Researcher: What surface does this nanobody cover on its target, a RelE/ParE family toxin from Devosia sp.?

The target sequence is: MRLKLSPAAKEDIYKTHEFGALAFGTRQADLYVDHLMDTLARVEQFPEAARERDEVAPPIRLWPYASHSICYRIEGDIVWVVRILHHSMDWRTEV

The starting nanobody is: DVQLVESGGGLVQPGGSLRLSCAASESISSFNFMAWYRQGPGEQRELVAVIFDDGGTYYADSVKGRFTISRDNAKNMVYLLMSNLRPEDTAVYYCNRPDDGPWGQGTQVTVSS

Backbone model:
């Protein structure tokens, strides 16, 4: 399978770095994103490890990463990352 | 199974420029992102820059405004144009994806006064 990031998910990465840099400094923000990219690689390898959540239609999978959830769907051979959302956000309204 | 070969490193003075190249053994047009990493002496490998399939980019703050990542899908190449180089940029630079197999040998960049 191949992982693809939506435009919104790419923007979520930029915003995550910006917030982290302001809150914790640029080195910590860089490390956070570095490890986020590693986690995306694991999602690509094992996309069915997270269960489908049917609170929304179509159902979505949430992969936890630190203070965020990687929100994605499996569409054929593509692991489609819809959003990368901080846990304080209501993922049901953002996906 | 994708082999990635880095080149273009060398010795430069502070403030100098280099362009690093990454040659892929397979088409990179299907990759959602490609990245440059670096590892300084005694340090852990760290992410430097990412280029996404739509041309969007991400940079670590330490290099933002000085480095430019680009890709040429027709040539299966990823580039890192480095300008205004500093001694702290001294490292072995690697091209990869986080989920792909073994790292290449990298290319050494040395910035010395």
């Amino acid at each position: 399978m191949r992982l693809k990031l939506s435009p919104a998910a790419k923007e979520d990465i930029y915003k995550t770095h910006e917030f982290g840099a302001l809150a914790f400094g640029t080195r910590q923000a860089d490390l956070y994103v570095d490890h986020l990219m590693d986690t995306l690689a694991r999602v690509e390898q094992f996309p069915e490890a997270a269960r489908e959540r049917d609170e929304v239609a179509p159902p979505i999978r949430l992969w936890p990463y630190a203070s965020h959830s990687i929100c994605y769907r499996i569409e054929g051979d593509i692991v489609w990352v819809v959003r990368i959302l901080h846990h304080s956000m209501d993922w049901r309204t953002e996906v | 199974d994708v082999q990635l070969v880095e080149s273009g490193g060398g010795l430069v003075q502070p403030g100098g420029s280099l362009r690093l190249s990454c040659a892929a053994s397979e088409s990179i047009s299907s990759f959602n992102f490609m990245a440059w990493y670096r590892q300084g002496p005694g340090e852990q490998r760290e992410l430097v820059a990412v280029i996404f399939d739509d041309g969007g980019t991400y940079y670590a703050d330490s290099v933002k405004g000085r480095f430019t990542i680009s890709r040429d899908n027709a040539k299966n190449m990823v580039y890192l144009l480095m300008s205004n180089l500093r001694p702290e940029d001294t490292a072995v630079y690697y091209c990869n994806r986080p989920d792909d197999g073994p790292w290449g040998q990298g290319t050494q960049v040395t910035v010395s006064s």

Modeller: It covers a strand, target R2 to L5, and the neighbouring helical surface, where Y14, V33 and M37 lie among charged residues such as K10, D34 and E44. Numbering is sequential along each chain, not by an antibody scheme. All structures and outcomes here are computed, not measured.

Researcher: What does P98N, in the binder's CDR3 loop, do in the first round?

Modeller: It is predicted to bind worse than the starting design. Proline rests against target M37, and with asparagine the binder has no reliable placement. The mutation may cost both a nonpolar contact and loop stiffness.

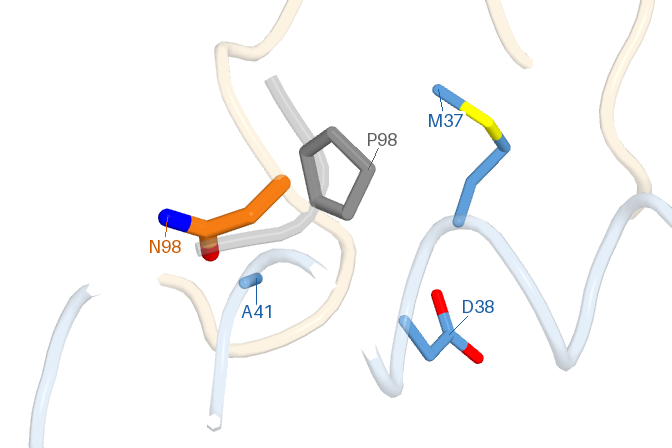
P98N near target M37, D38 and A41, with the old side chain gray, the new one orange and target residues blue. Throughout, dashed lines are the polar contacts of just the one model drawn; only those that persist from model to model count as bonds in the text.

Researcher: And S30L in CDR1 with R97W in CDR3?

Modeller: Predicted affinity falls sharply. Binder S30 grazes target R2, while binder R97 sits near that like charge and forms a salt bridge with target E44. Tryptophan cannot keep the bridge, a plausible cost, but the variant's pose is uncertain and neither mutation is isolated.

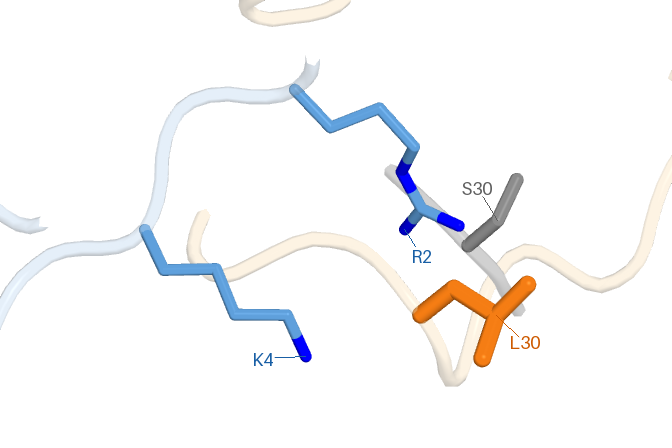
S30L beside target R2 and K4.

Researcher: What about F52E and T57N, both in CDR2?

Modeller: They come out behind in the prediction. Binder F52 lies against target L5, K10, Y14 and M37, and binder T57 makes a backbone hydrogen bond to Y14. No dependable pose emerges, though glutamate seems a poor substitute for a ring in such largely nonpolar surroundings.

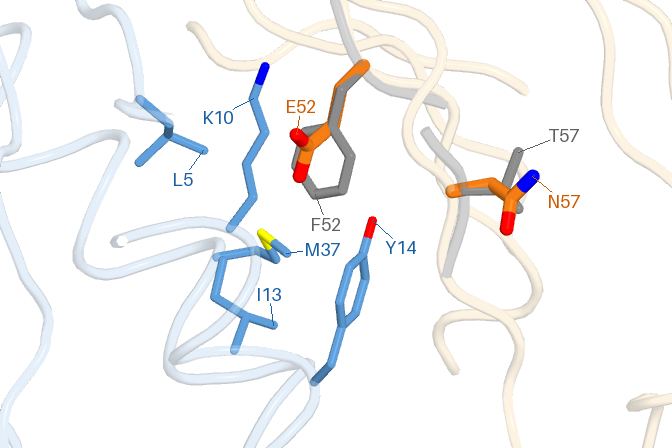
F52E and T57N overlaid on the earlier pose, near target L5, K10, Y14 and M37.

Researcher: How does N32D in CDR1 fare with D53S in CDR2?

Modeller: That is a far poorer predicted binder, with no settled placement. Beforehand, binder N32 touches target L3, and binder D53 forms salt bridges with target K4 and K10. Serine removes the charge facing those lysines, which may contribute.

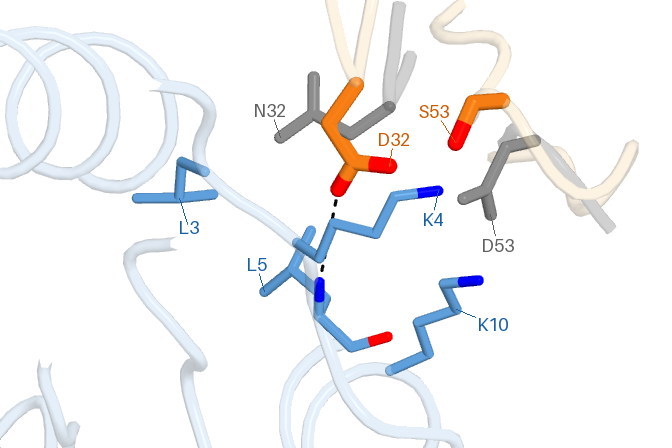
N32D and D53S beside target L3, K4 and K10.

Researcher: What happens with S30G and G56I?

Modeller: Predicted affinity falls. Binder S30 and G56, the latter in CDR2, only brush target R2 and Y14 respectively, and the variant cannot be placed reliably, so contacts explain little. Adding or removing glycine could alter the loops' preferred shapes.

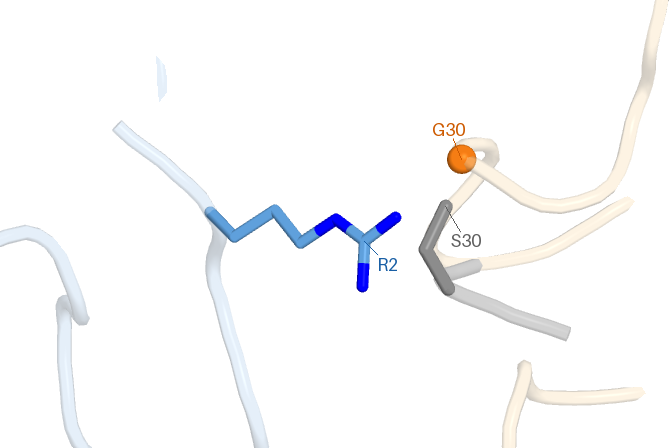
S30G next to target R2.

Researcher: And S30K together with P98G?

Modeller: The pair comes out far behind in the prediction, so the starting design remains the running best. Its light touch on target R2 and proline contact with target M37 give way to an uncertain pose. Glycine may loosen CDR3, but the two effects cannot be separated.

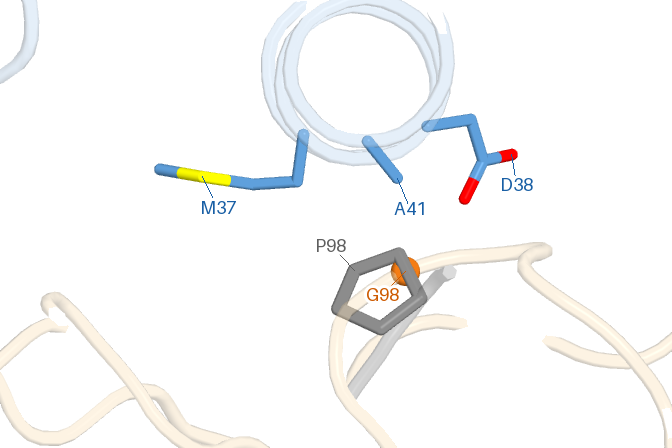
P98G near target M37, D38 and A41.

Researcher: What does D99S do in CDR3?

Modeller: It is predicted to bind better and is carried forward. Aspartate skims target A41 and Q45; serine skims only A41, while binder F33 gains packing against target M37. Removing a charge near the target's acidic residues may help the binder settle.

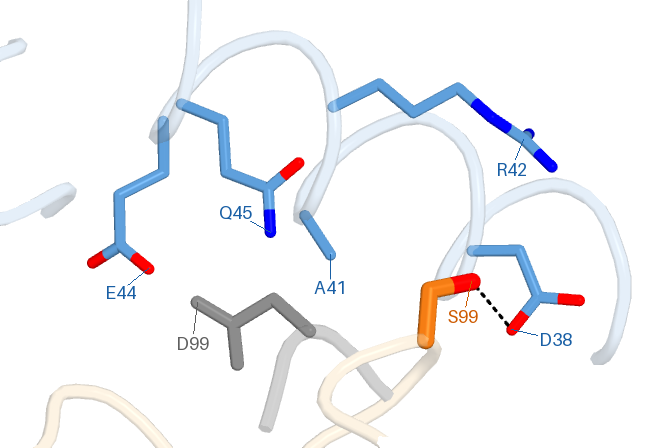
D99S among target D38, A41, E44 and Q45.

Researcher: On that background, what of S30D with V50Y in CDR2?

Modeller: The variant is a poorer predicted binder. Binder D30 makes closer contact with target R2, and Y50 keeps valine's contact with target M37 while hydrogen bonding to target D34. However, binder framework residues L47 and D61 lose backbone hydrogen bonds to target D34 and D30. Those losses may outweigh the new contacts.

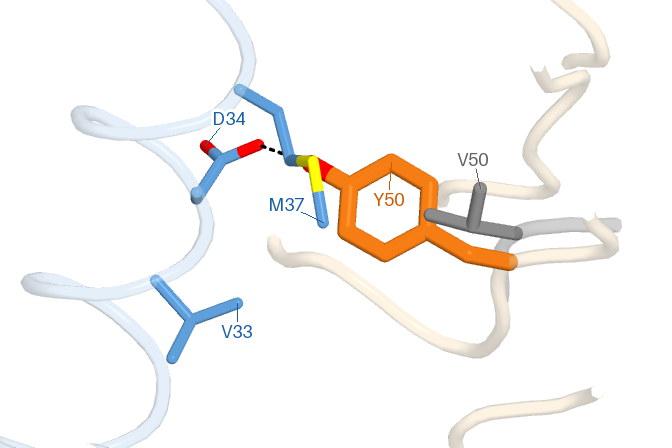
V50Y beside target V33, D34 and M37.

Researcher: How about S29D and N32L in CDR1?

Modeller: Predicted affinity drops steeply, and no clear pose remains. Binder S29 has no lasting contact, but binder N32 lies against target L3 and K4 and hydrogen bonds to the L3 backbone. Leucine's side chain cannot make that bond, so it may suit this strand less well.

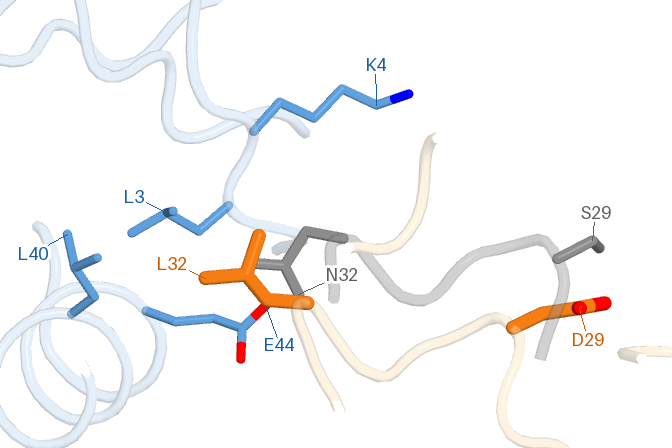
N32L and S29D with target L3, K4, L40 and E44.

Researcher: And D54P with Y58H in CDR2?

Modeller: They are predicted to bind much worse. Binder D54 forms a salt bridge with target K10, and binder Y58 covers target H17 and V33. The new pose is unresolved. Proline removes a charge and constrains the loop, while histidine offers less nonpolar surface; either could matter.

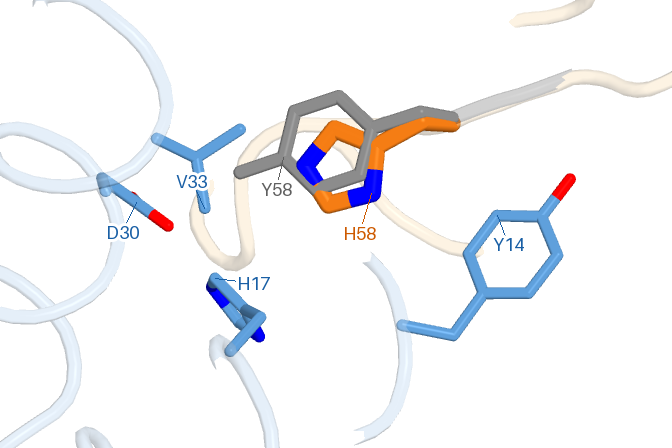
Y58H overlaid on the earlier pose, near target Y14, H17 and V33.

Researcher: What comes of S30K with F33Y in CDR1?

Modeller: Predicted affinity rises, and both join the running best. The slight touch of binder position 30 on target R2 becomes a backbone hydrogen bond. Binder Y33 keeps phenylalanine's contact with target M37 but not L5, and binder S99 settles against target A41. Neither mutation can be credited alone.

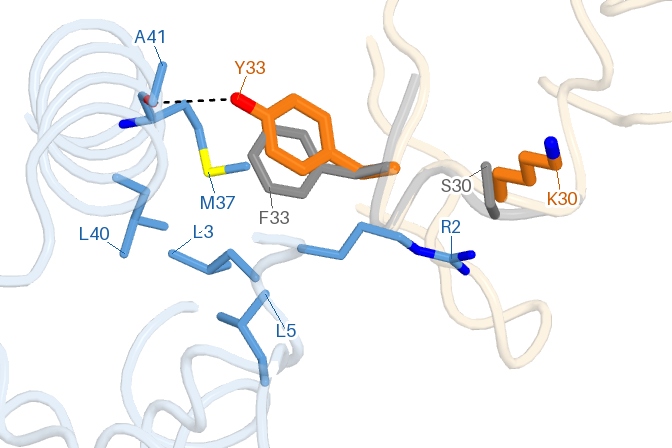
F33Y and S30K near target R2, L5 and M37.

Researcher: What about N32D with D100Y in CDR3?

Modeller: This comes out far ahead in the prediction, and both are kept. Binder D100 has no stable partner, whereas Y100 lies against target E44. Binder D32 touches target L3 and K4, though asparagine's hydrogen bond is gone. Plausibly, a ring suits acidic E44 better than another acid does, and aspartate suits the basic strand. N32D fares badly alongside D53S, so its context matters.

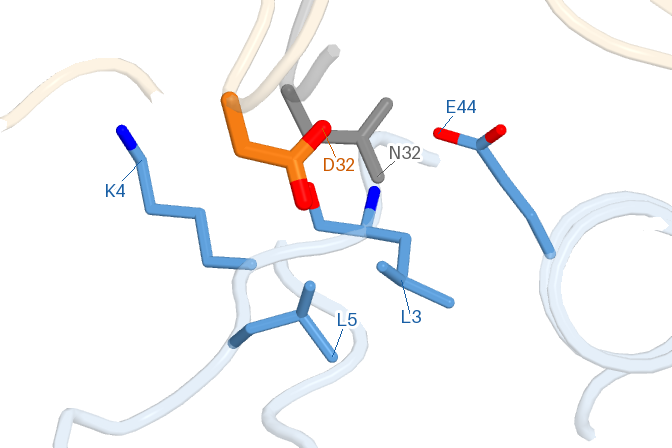
N32D beside target L3, K4 and L5.

Researcher: Then D32L with Y100D?

Modeller: It is a much poorer predicted binder and adopts a different pose. Binder position 32 moves from target L3 and K4 to L5 and M37, and position 100 leaves target E44 for target L31. Both variants with leucine at 32 fall far behind, though each carries another mutation.

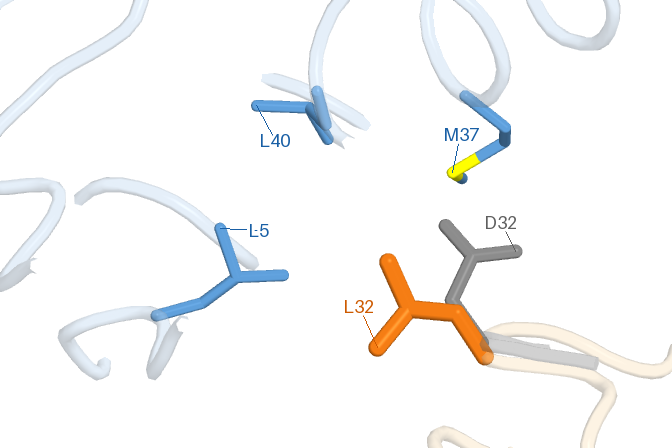
D32L near target L5, M37 and L40, with the old binder overlaid on the new pose.

Researcher: How does the round with K30S and Y58L go?

Modeller: The pair is predicted to bind better and becomes the running best. Binder K30 by now only grazes target R2, while the restored serine makes a backbone hydrogen bond to target K4. Binder L58 keeps target Y14 and V33 and trades H17 for I13, perhaps a better nonpolar match. Binder S99 also gains a hydrogen bond to target Q45.

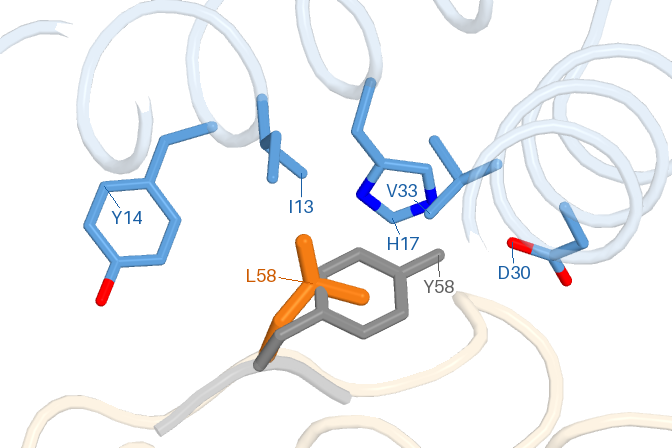
Y58L among target I13, Y14, H17 and V33.

Researcher: And L58I with its neighbour Y59R?

Modeller: They come out behind in the prediction. Isoleucine keeps target I13 and Y14 but exchanges V33 for H17; arginine, like tyrosine, hardly reaches target H17 and D30. Binder Y100 loses a hydrogen bond to target E44, and binder D54 its packing on target K10. Side-chain branching at 58 may matter, but it is not isolated.

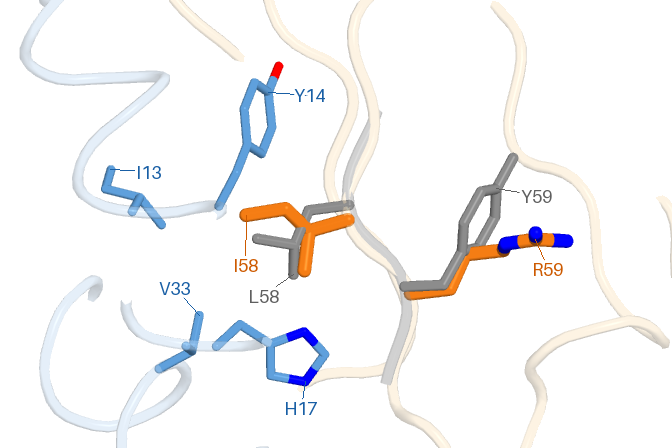
L58I and Y59R near target I13, Y14, H17 and V33.

Researcher: What does F31H in CDR1 do with D53E?

Modeller: Predicted affinity falls a long way. Binder position 31 stays marginal near target R2, but position 53 loses its salt bridge to target K10. The pose shifts, costing framework contacts from binder L47 to target D34 and binder A60 to target D30.

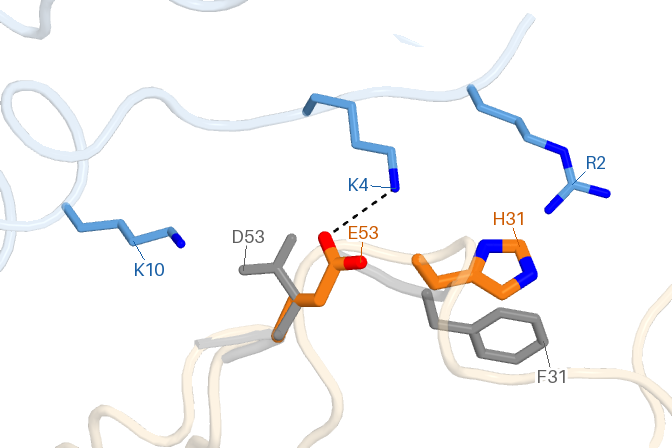
D53E and F31H beside target R2, K4 and K10.

Researcher: And D53E alone?

Modeller: It is predicted to bind worse, though less severely. The bridge to target K10 survives, but binder S30 loses its bond to target K4, and binder S99 switches its hydrogen bond from target Q45 to E44. The longer acid may nudge the interface, and the comparison suggests F31H adds to the previous round's loss.

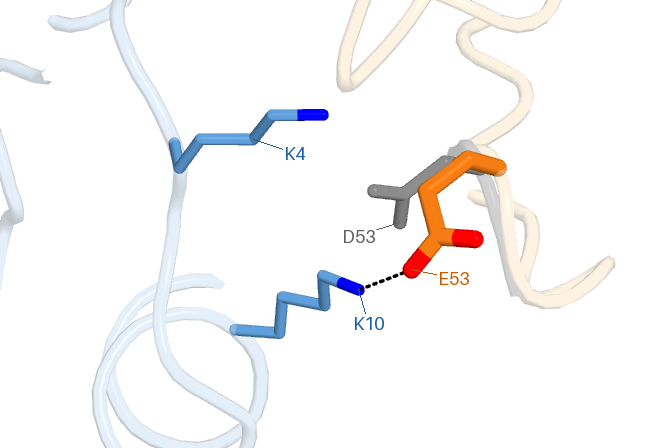
D53E next to target K4 and K10.

Researcher: What about D32S with F52D?

Modeller: That comes out far behind in the prediction, without a trustworthy pose. In the running best, binder D32 touches target L3, and binder F52 rests on target L5, K10 and Y14. As with F52E, an acid probably cannot replace the ring's packing, although serine may share the blame.

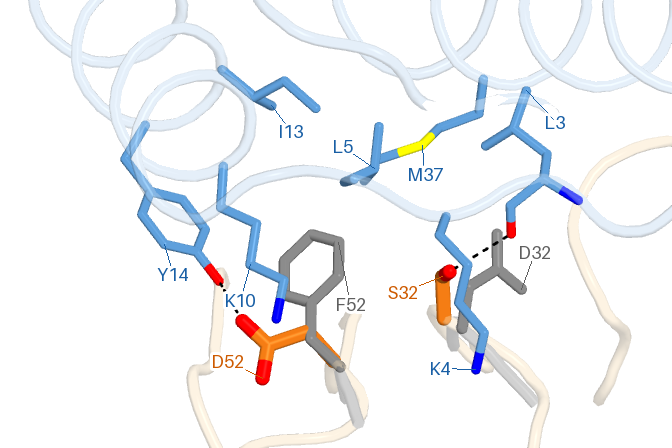
F52D and D32S near target L3, L5, K10 and Y14.

Researcher: And V50S with S99Y?

Modeller: The variant is predicted to bind far worse, and its placement is unclear. Binder V50 only skims target M37, while binder S99 touches and hydrogen bonds to target Q45. Tyrosine may be too bulky there, or losing valine may unsettle CDR2.

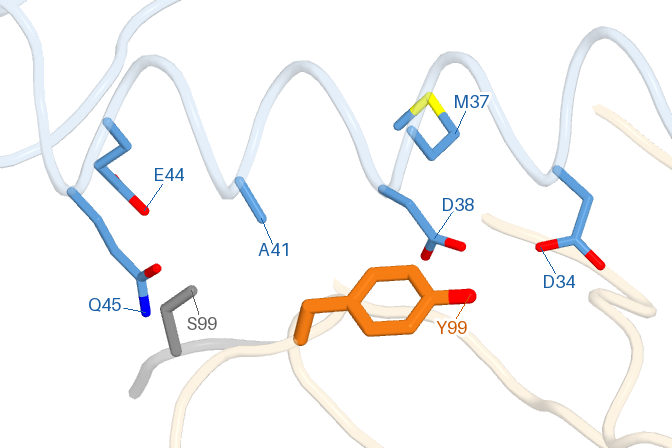
S99Y overlaid on the earlier pose, near target A41, E44 and Q45.

Researcher: Which design is best overall?

Modeller: The one carrying N32D, F33Y, Y58L, D99S and D100Y. It is a far better predicted binder than the start, with a confidently modelled interface.

Its sequence is: DVQLVESGGGLVQPGGSLRLSCAASESISSFDYMAWYRQGPGEQRELVAVIFDDGGTLYADSVKGRFTISRDNAKNMVYLLMSNLRPEDTAVYYCNRPSYGPWGQGTQVTVSS

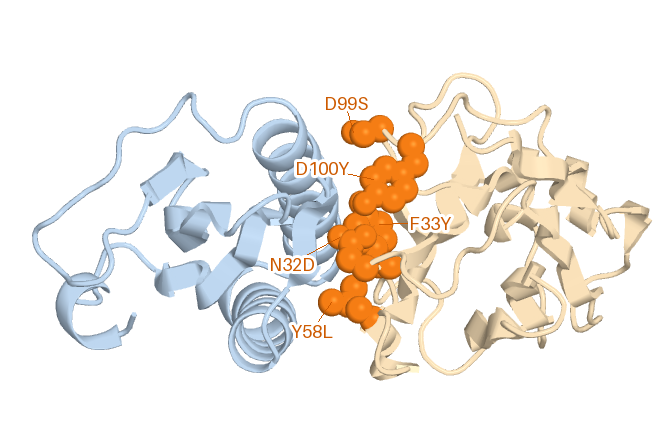
The final complex, with the target pale blue, the binder pale orange and side chains that differ from the start as orange spheres.

Researcher: So what does this target want from a binder?

Modeller: The predictions favor a nonpolar centre: on the binder, an aromatic ring at 52 against target L5, K10 and Y14, leucine at 58 against target I13, Y14 and V33, and tyrosine at 33 over target M37. Around it they favor complementary charges, with binder D53 and D54 at target K10, binder E26 at target R2, binder D32 beside the basic strand, and binder R97 at target E44. In CDR3, a small polar residue at 99 suits target Q45, and tyrosine at 100 suits target R2 and E44. The framework takes part too, through backbone hydrogen bonds from binder L47 and D61 to target D34 and D30.

The predictions disfavor lengthening binder D53 or replacing P98. With less certainty, because these mutations come in pairs, they also disfavor acids at binder position 52, leucine at 32, loss of charge at 53 or 54, and bulky rings at 50, 97 or 99.